# Side-chain substitutions in a minibinder against a Mycolicibacterium anti-anti-sigma factor

The binder covered a surface of the Mycolicibacterium anti-anti-sigma factor formed by helices and neighbouring loops, where a hydrophobic patch lay among acidic and basic side chains. The starting design, an 83-residue minibinder, met this surface with its third and fourth helices. All structures and binding effects described here are model predictions, not experimental findings.

Target sequence: MSTAWQSATVVRISAGGEVDAANSERLARYVFRYGANCRHLILDLSGVEFFAVDAFSTLRTIGHRCATAQVNWTLIPSRAVSRVLTLADPRGVLLSDALIAS

Starting binder sequence: SIVFKKVLKVGKKVAKKLPKKQKKELEKKIKDFKKALKTKDQQLKEDNAIIVLLLVAEFSRQNPGLHKYIKKANKYSREIADQ

Computed backbone of the complex, before any changes:
């Protein structure tokens, strides 16, 4: 996982490989720790090659925290992440205030 | 398919252990999956299997004593992805 500030208020947090139950809570904690004090979070999951079905709950948690903190966020999915998002959230309403890049 | 039978089995087993509202939601998706299994559309079968596994994982996380089913949901979703 990596962190790159795009400006004083925009942070990009990137993850790749596999996201599953063993590391999805770690991803959330990383986002909360290194994404603190941003106005805009870019969560870049474009490098994720496998996304476990339980990991969707982690994205919901990130979205709820962003909404509570009045932080806008963008999710950049991979193909693996997009498949789970489409099936879990076909109406695009479960990830609070997420802008989903395709 | 062996993985689809595993998905039905875990879905039904978890549904029996859920509170009424969550049980109803999961049973609805199990019914939809059974309908998909009667078709020849492999992607529809896989998509409906993944939907059942999504609910299994979510509801098992929310209920005590069910965490072992999260591991099964992730394992079976990987087996589907590897097909």
């Amino acid at each position: 996982m990596s962190t790159a500030w795009q400006s004083a208020t925009v942070v990009r947090i990137s993850a790749g490989g596999e996201v599953d139950a063993a590391n999805s809570e770690r991803l959330a904690r990383y986002v909360f720790r290194y994404g603190a004090n941003c106005r805009h979070l870019i969560l870049d999951l474009s490098g994720v090659e496998f996304f476990a079905v339980d990991a969707f709950s982690t994205l919901r948690t990130i979205g709820h925290r962003c909404a509570t903190a009045q932080v806008n966020w963008t999710l950049i999915p991979s193909r693996a992440v997009s498949r789970v998002l489409t099936l879990a959230d076909p109406r695009g309403v479960l990830l609070s205030d997420a802008l989903i890049a395709s | 398919s062996i993985v689809f039978k595993k998905v039905l089995k875990v879905g039904k087993k978890v549904a029996k252990k859920l509170p009424k509202k969550q049980k109803k939601e999961l049973e609805k998706k199990i019914k939809d999956f059974k309908k998909a299994l009667k078709t020849k559309d492999q992607q529809l079968k896989e998509d409906n299997a993944i939907i059942v596994l999504l609910l299994v994982a979510e509801f098992s996380r929310q209920n005590p004593g069910l965490h072992k089913y999260i591991k099964k949901a992730n394992k079976y979703s990987r087996e589907i992805a590897d097909q």

Each trial was compared with the baseline, the best design up to that point.

## Trial 1: I50V

The predicted affinity conferred by I50V trailed far behind that of the baseline. On binder helix 3, I50 had packed against the target's R83 and L87, whereas the variant could not be placed with confidence. Valine is one carbon shorter and may have left this contact underfilled.

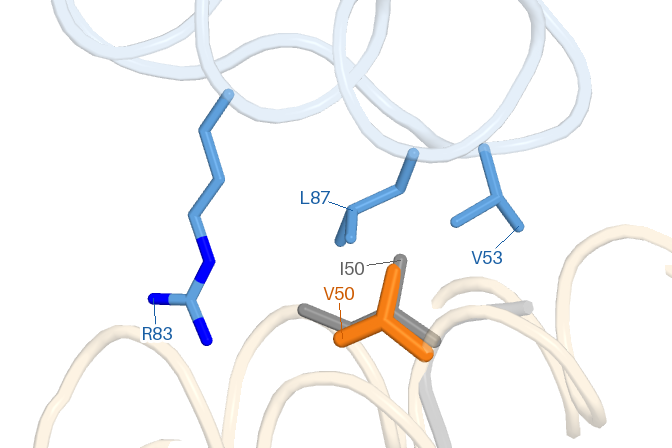
I50V near target V53, R83 and L87, with the old side chain gray, the new one orange and target residues blue. The close-ups each come from a single predicted structure, whose polar contacts are dashed; only those that persist from model to model count as bonds in the text.

## Trial 2: D47I

After D47I, the binder was predicted to hold the target much more loosely. D47, on helix 3, had formed a salt bridge with target R83 and rested against L87. No reliable binding mode emerged, suggesting that added hydrophobicity could not replace the charge.

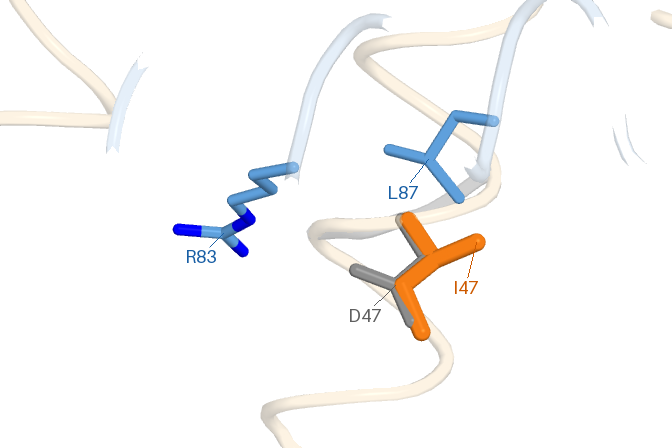
D47I, overlaid on the earlier design's pose, with target R83 and L87.

## Trial 3: E46Y

With E46Y in place, computed binding fell. E46, on helix 3, had supplied the other salt bridge to target R83, which neutral tyrosine cannot reproduce. The variant's position on the target was uncertain.

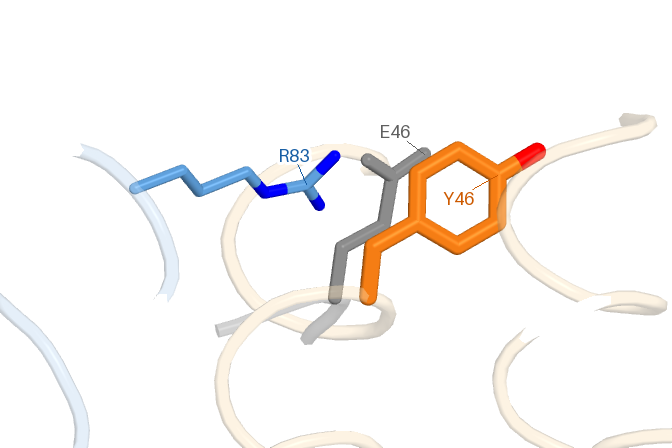
E46Y beside target R83.

## Trial 4: A57M

The A57M variant was expected to lose much of its affinity. A57, on helix 3, had lain against target D54, and methionine yielded no dependable complex. The longer side chain probably lacked room.

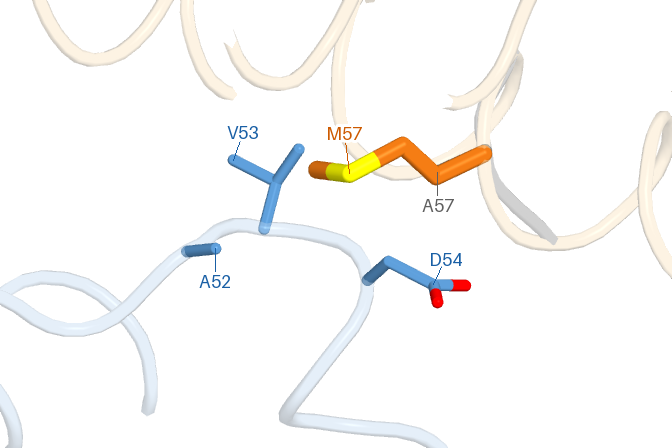
A57M, superimposed on the earlier design's pose, with target A52, V53 and D54.

## Trial 5: E46I

E46I was predicted to be highly detrimental to binding. It again removed a salt bridge to target R83 and left the docking unresolved. The losses with both an aromatic and an aliphatic replacement pointed to a need for the carboxylate.

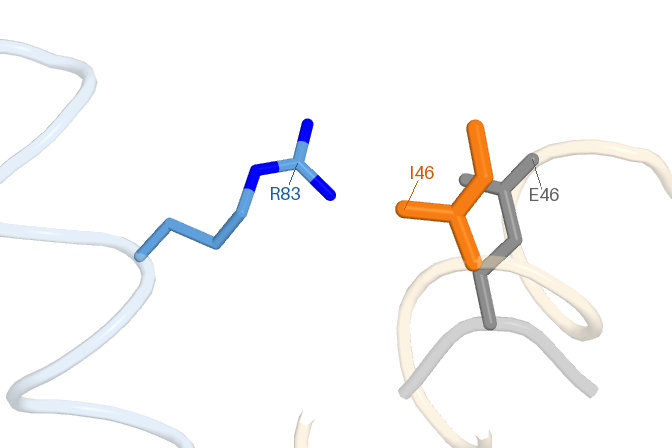
E46I beside target R83.

## Trial 6: A57L

The modelled affinity conferred by A57L lay far below the baseline's. As with methionine, no trustworthy arrangement was found. Both side chains would bring nonpolar bulk against the charged target D54, where alanine apparently fitted because it was small.

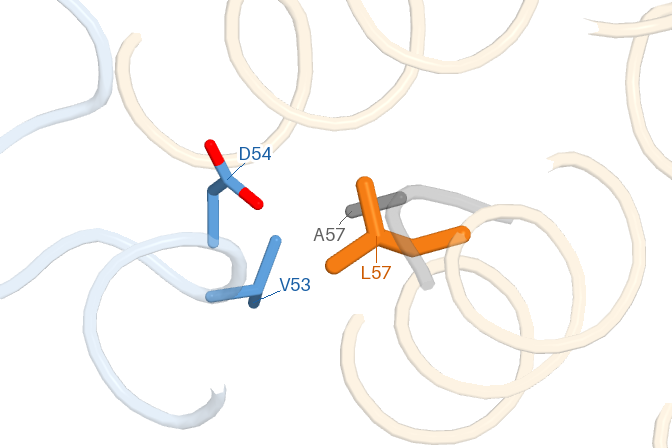
A57L near target V53 and D54.

## Trial 7: S77Q

After S77Q, the binder was predicted to grip the target far more tightly. On helix 4, serine had touched only target V53. Glutamine packed against target F50 and A52 and hydrogen-bonded to the backbone of F51 and V53, its length evidently bringing an amide within reach of the main chain.

This seemed to outweigh two lost contacts, binder L53's packing on target V53 and binder N74's hydrogen bond to the target D54 backbone. The variant became the baseline.

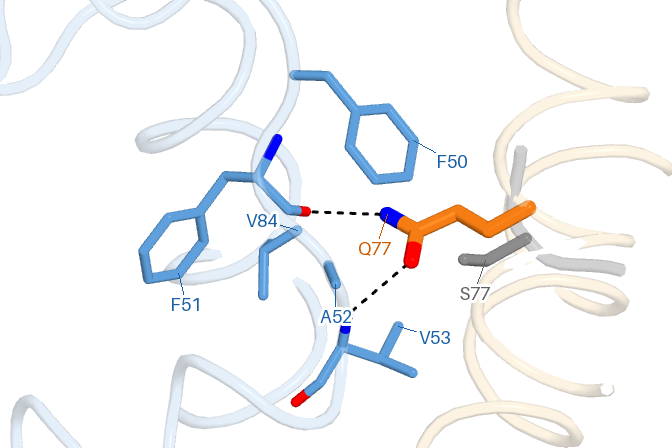
S77Q among target F50, F51, A52, V53 and V84.

## Trial 8: R78H

With R78H in place, predicted binding declined. R78, on helix 4, had formed salt bridges with target E18 and D20 while packing on F50. Histidine kept the packing but offered only a hydrogen bond to E18. Shorter and mostly neutral, it was probably a poorer partner for this acidic pair.

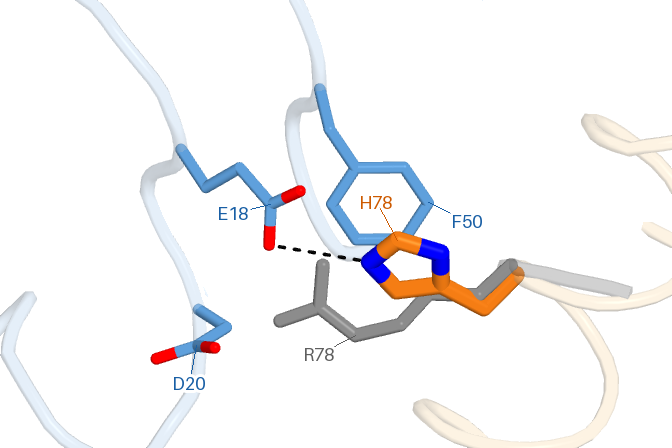
R78H with target E18, D20 and F50.

## Trial 9: Q43F, I51V and I70E

The variant carrying Q43F, I51V and I70E lost affinity in the model. On helix 3, residue 43 still only grazed target R83, and V51 retained the packing on L87. On helix 4, E70 lay against target D54 as isoleucine had, but brought two negative charges together. Repulsion was a plausible cause, although this trial could not separate the mutations.

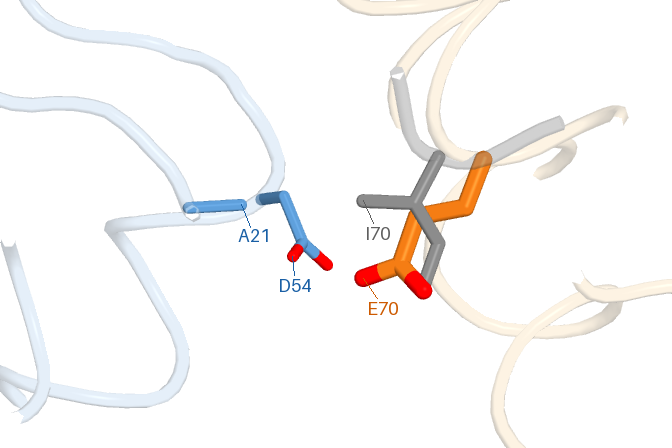
I70E near target A21 and D54.

## Trial 10: L54Y, Q77L and R78K

Together, L54Y, Q77L and R78K were predicted to be severely detrimental, and the complex could not be modelled reliably. Binder L54, on helix 3, had packed against target V53, L87 and A88, where tyrosine would introduce a hydroxyl. Leucine could not make Q77's backbone hydrogen bonds, and lysine might span target E18 and D20 less well than arginine. Any of these could have contributed.

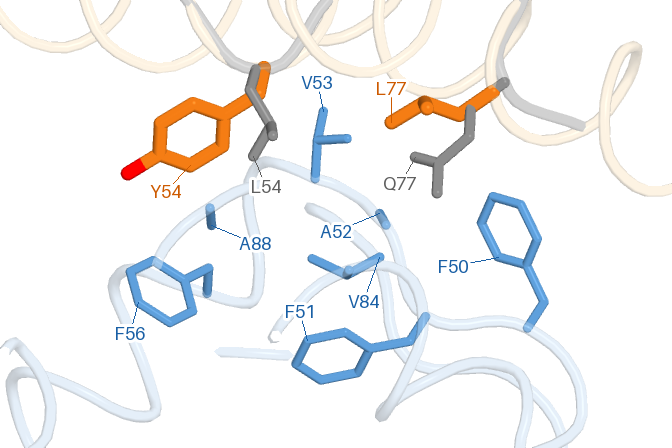
Q77L and L54Y, overlaid on the earlier design's pose, with target F50, F51, A52, V53, F56, V84 and A88.

## Trial 11: D47V, L54Y and R78L

The computed affinity conferred by D47V, L54Y and R78L fell far short of the baseline's, and the binding geometry was undetermined. The binder lost the charges that had paired with target R83 at one site and with E18 and D20 at another. These losses might have sufficed, so the effect of tyrosine in the hydrophobic patch remained unknown.

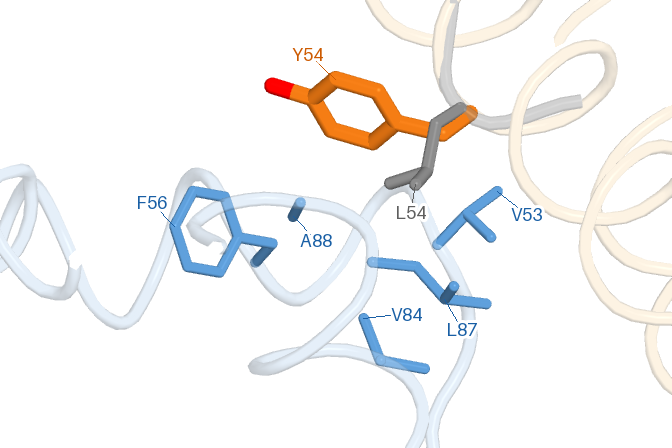
L54Y, superimposed on the earlier design's pose, with target V53, F56, V84, L87 and A88.

## Trial 12: I70E

After I70E alone, the binder was expected to hold on more loosely. Isoleucine's packing on target D54 gave way to a close approach of like charges. This supported the repulsion inferred in trial 9 and showed that the other two mutations were not needed for a predicted decline.

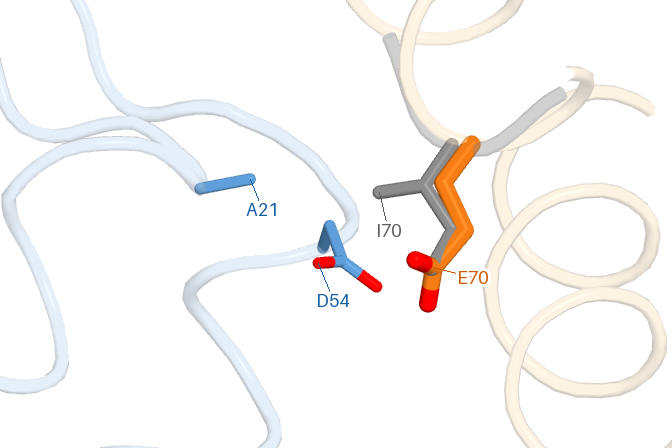
I70E alone, near target A21 and D54.

## Trial 13: N74Y

With N74Y in place, modelled binding stayed about level. On helix 4, asparagine had touched target A52, and tyrosine extended this packing to D20 and F50. Binder E58 gained a salt bridge with target R60, while binder R78 lost its bridge to D20. The changes may have cancelled, and the mutation was not retained.

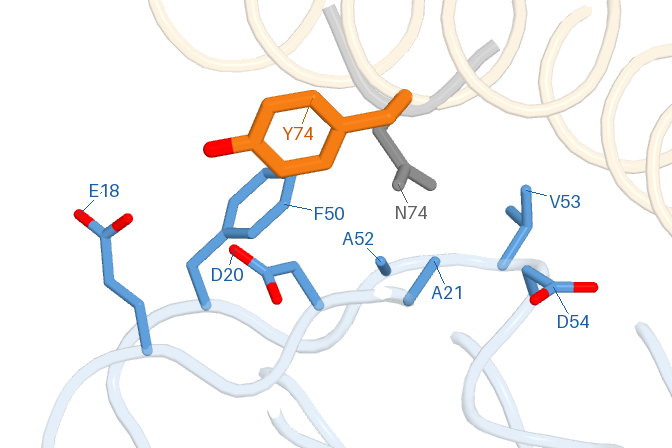
N74Y among target E18, D20, A21, F50, A52, V53 and D54.

## Trial 14: I50V, L53T and Q77N

The variant combining I50V, L53T and Q77N suffered a large predicted loss of affinity, with no credible placement on the target. I50V had already been costly alone. Asparagine might have been too short for Q77's backbone hydrogen bonds, whereas L53, on helix 3, had only brushed target V53. The individual contributions could not be distinguished.

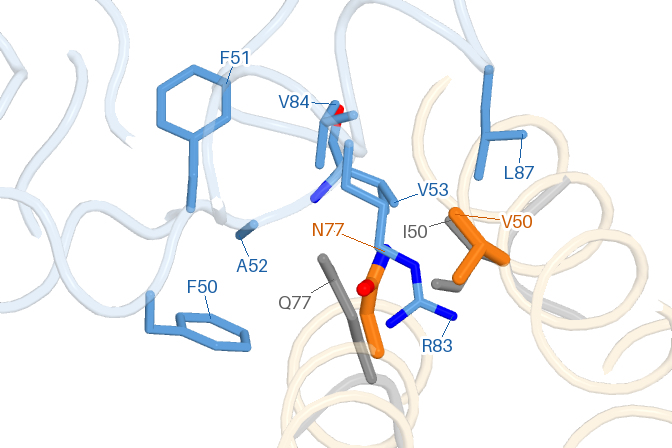
Q77N and I50V, overlaid on the earlier design's pose, with target F50, F51, A52, V53, R83, V84 and L87.

## Trial 15: G11A, K17S and L54F

Applied together, G11A, K17S and L54F were predicted to benefit binding. Binder F54 kept leucine's contacts with target V53 and A88 and exchanged L87 for F56, an aromatic partner. Binder E58 gained a salt bridge with target R60, although binder R61 also approached that like charge.

Positions 11 and 17, on helix 1, made no lasting target contact, but alanine could have stabilised the helix relative to glycine. No mutation could be credited individually, and all three entered the baseline.

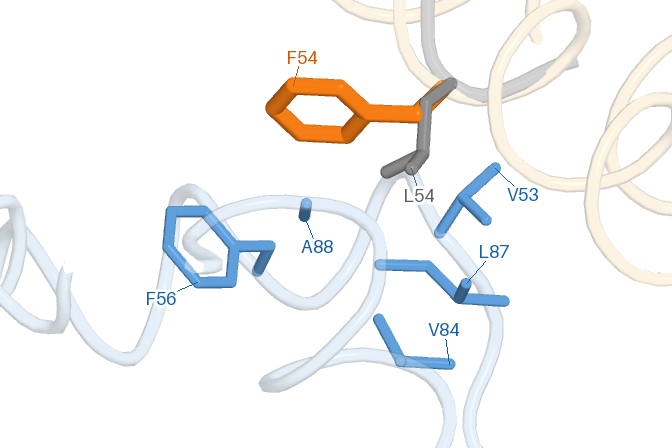
L54F among target V53, F56, V84, L87 and A88.

## Trial 16: I70M

The predicted affinity conferred by I70M exceeded that of the baseline. Methionine scarcely touched target D54, so its own contacts did not explain the gain. However, binder N74 acquired hydrogen bonds to target D20 and D54, and binder A57 packed against V53. The flexible, unbranched side chain may have let its neighbours settle closer. The mutation was carried forward.

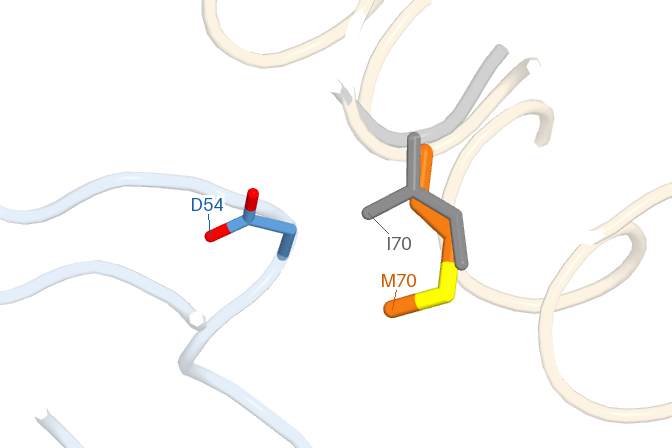
I70M beside target D54.

## Trial 17: E58M

After E58M, the binder was predicted to hold the target much more loosely. On helix 3, the salt bridge to target R60 gave way to a glancing contact, and binder N74 lost both hydrogen bonds. Binder R61 no longer lay near R60 and hydrogen-bonded to target S57, apparently without compensating. The glutamate may have helped seat both helices, and it was kept.

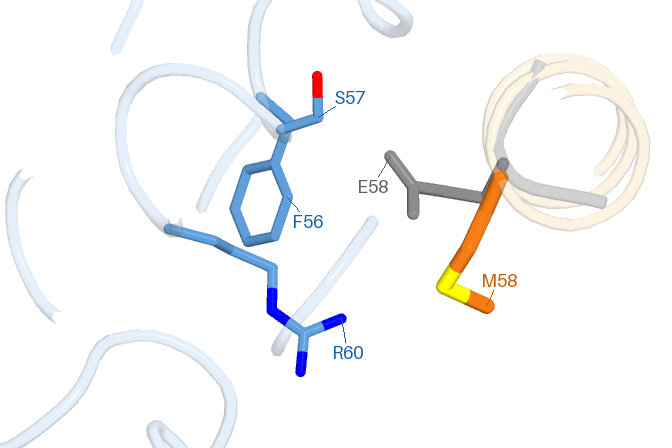
E58M with target F56, S57 and R60.

## The final design

The best design came from trial 16 and carried G11A, K17S, L54F, I70M and S77Q. Its interface was modelled with confidence, and its predicted binding far surpassed that of the starting design.

Final binder sequence: SIVFKKVLKVAKKVAKSLPKKQKKELEKKIKDFKKALKTKDQQLKEDNAIIVLFLVAEFSRQNPGLHKYMKKANKYQREIADQ

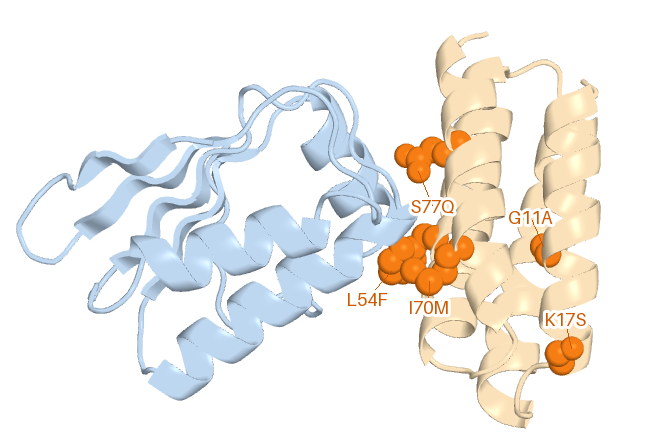
The final complex, with the target pale blue, the binder pale orange and side chains differing from the start as orange spheres.

## What the target favored in a binder

On helix 3, the predictions favored acidic residues at binder positions 46 and 47, facing target R83, and at 58, facing R60. Between them lay the hydrophobic contacts: isoleucine rather than valine at 50, against R83 and L87, I51 against L87, and F54 against V53, F56 and A88, although phenylalanine was never tested alone. Position 57 was best left as alanine.

On helix 4, the largest predicted gain came from glutamine at 77, which reached the target backbone at F51 and V53. Arginine at 78 suited target E18 and D20, and methionine was preferred at 70. Asparagine at 74 ended up hydrogen-bonded to D20 and D54, though tyrosine had performed comparably in an earlier baseline.

The predictions argued against replacing salt-bridging residues with neutral ones, shortening I50, adding bulk at 57, or placing an acid at 70 beside target D54.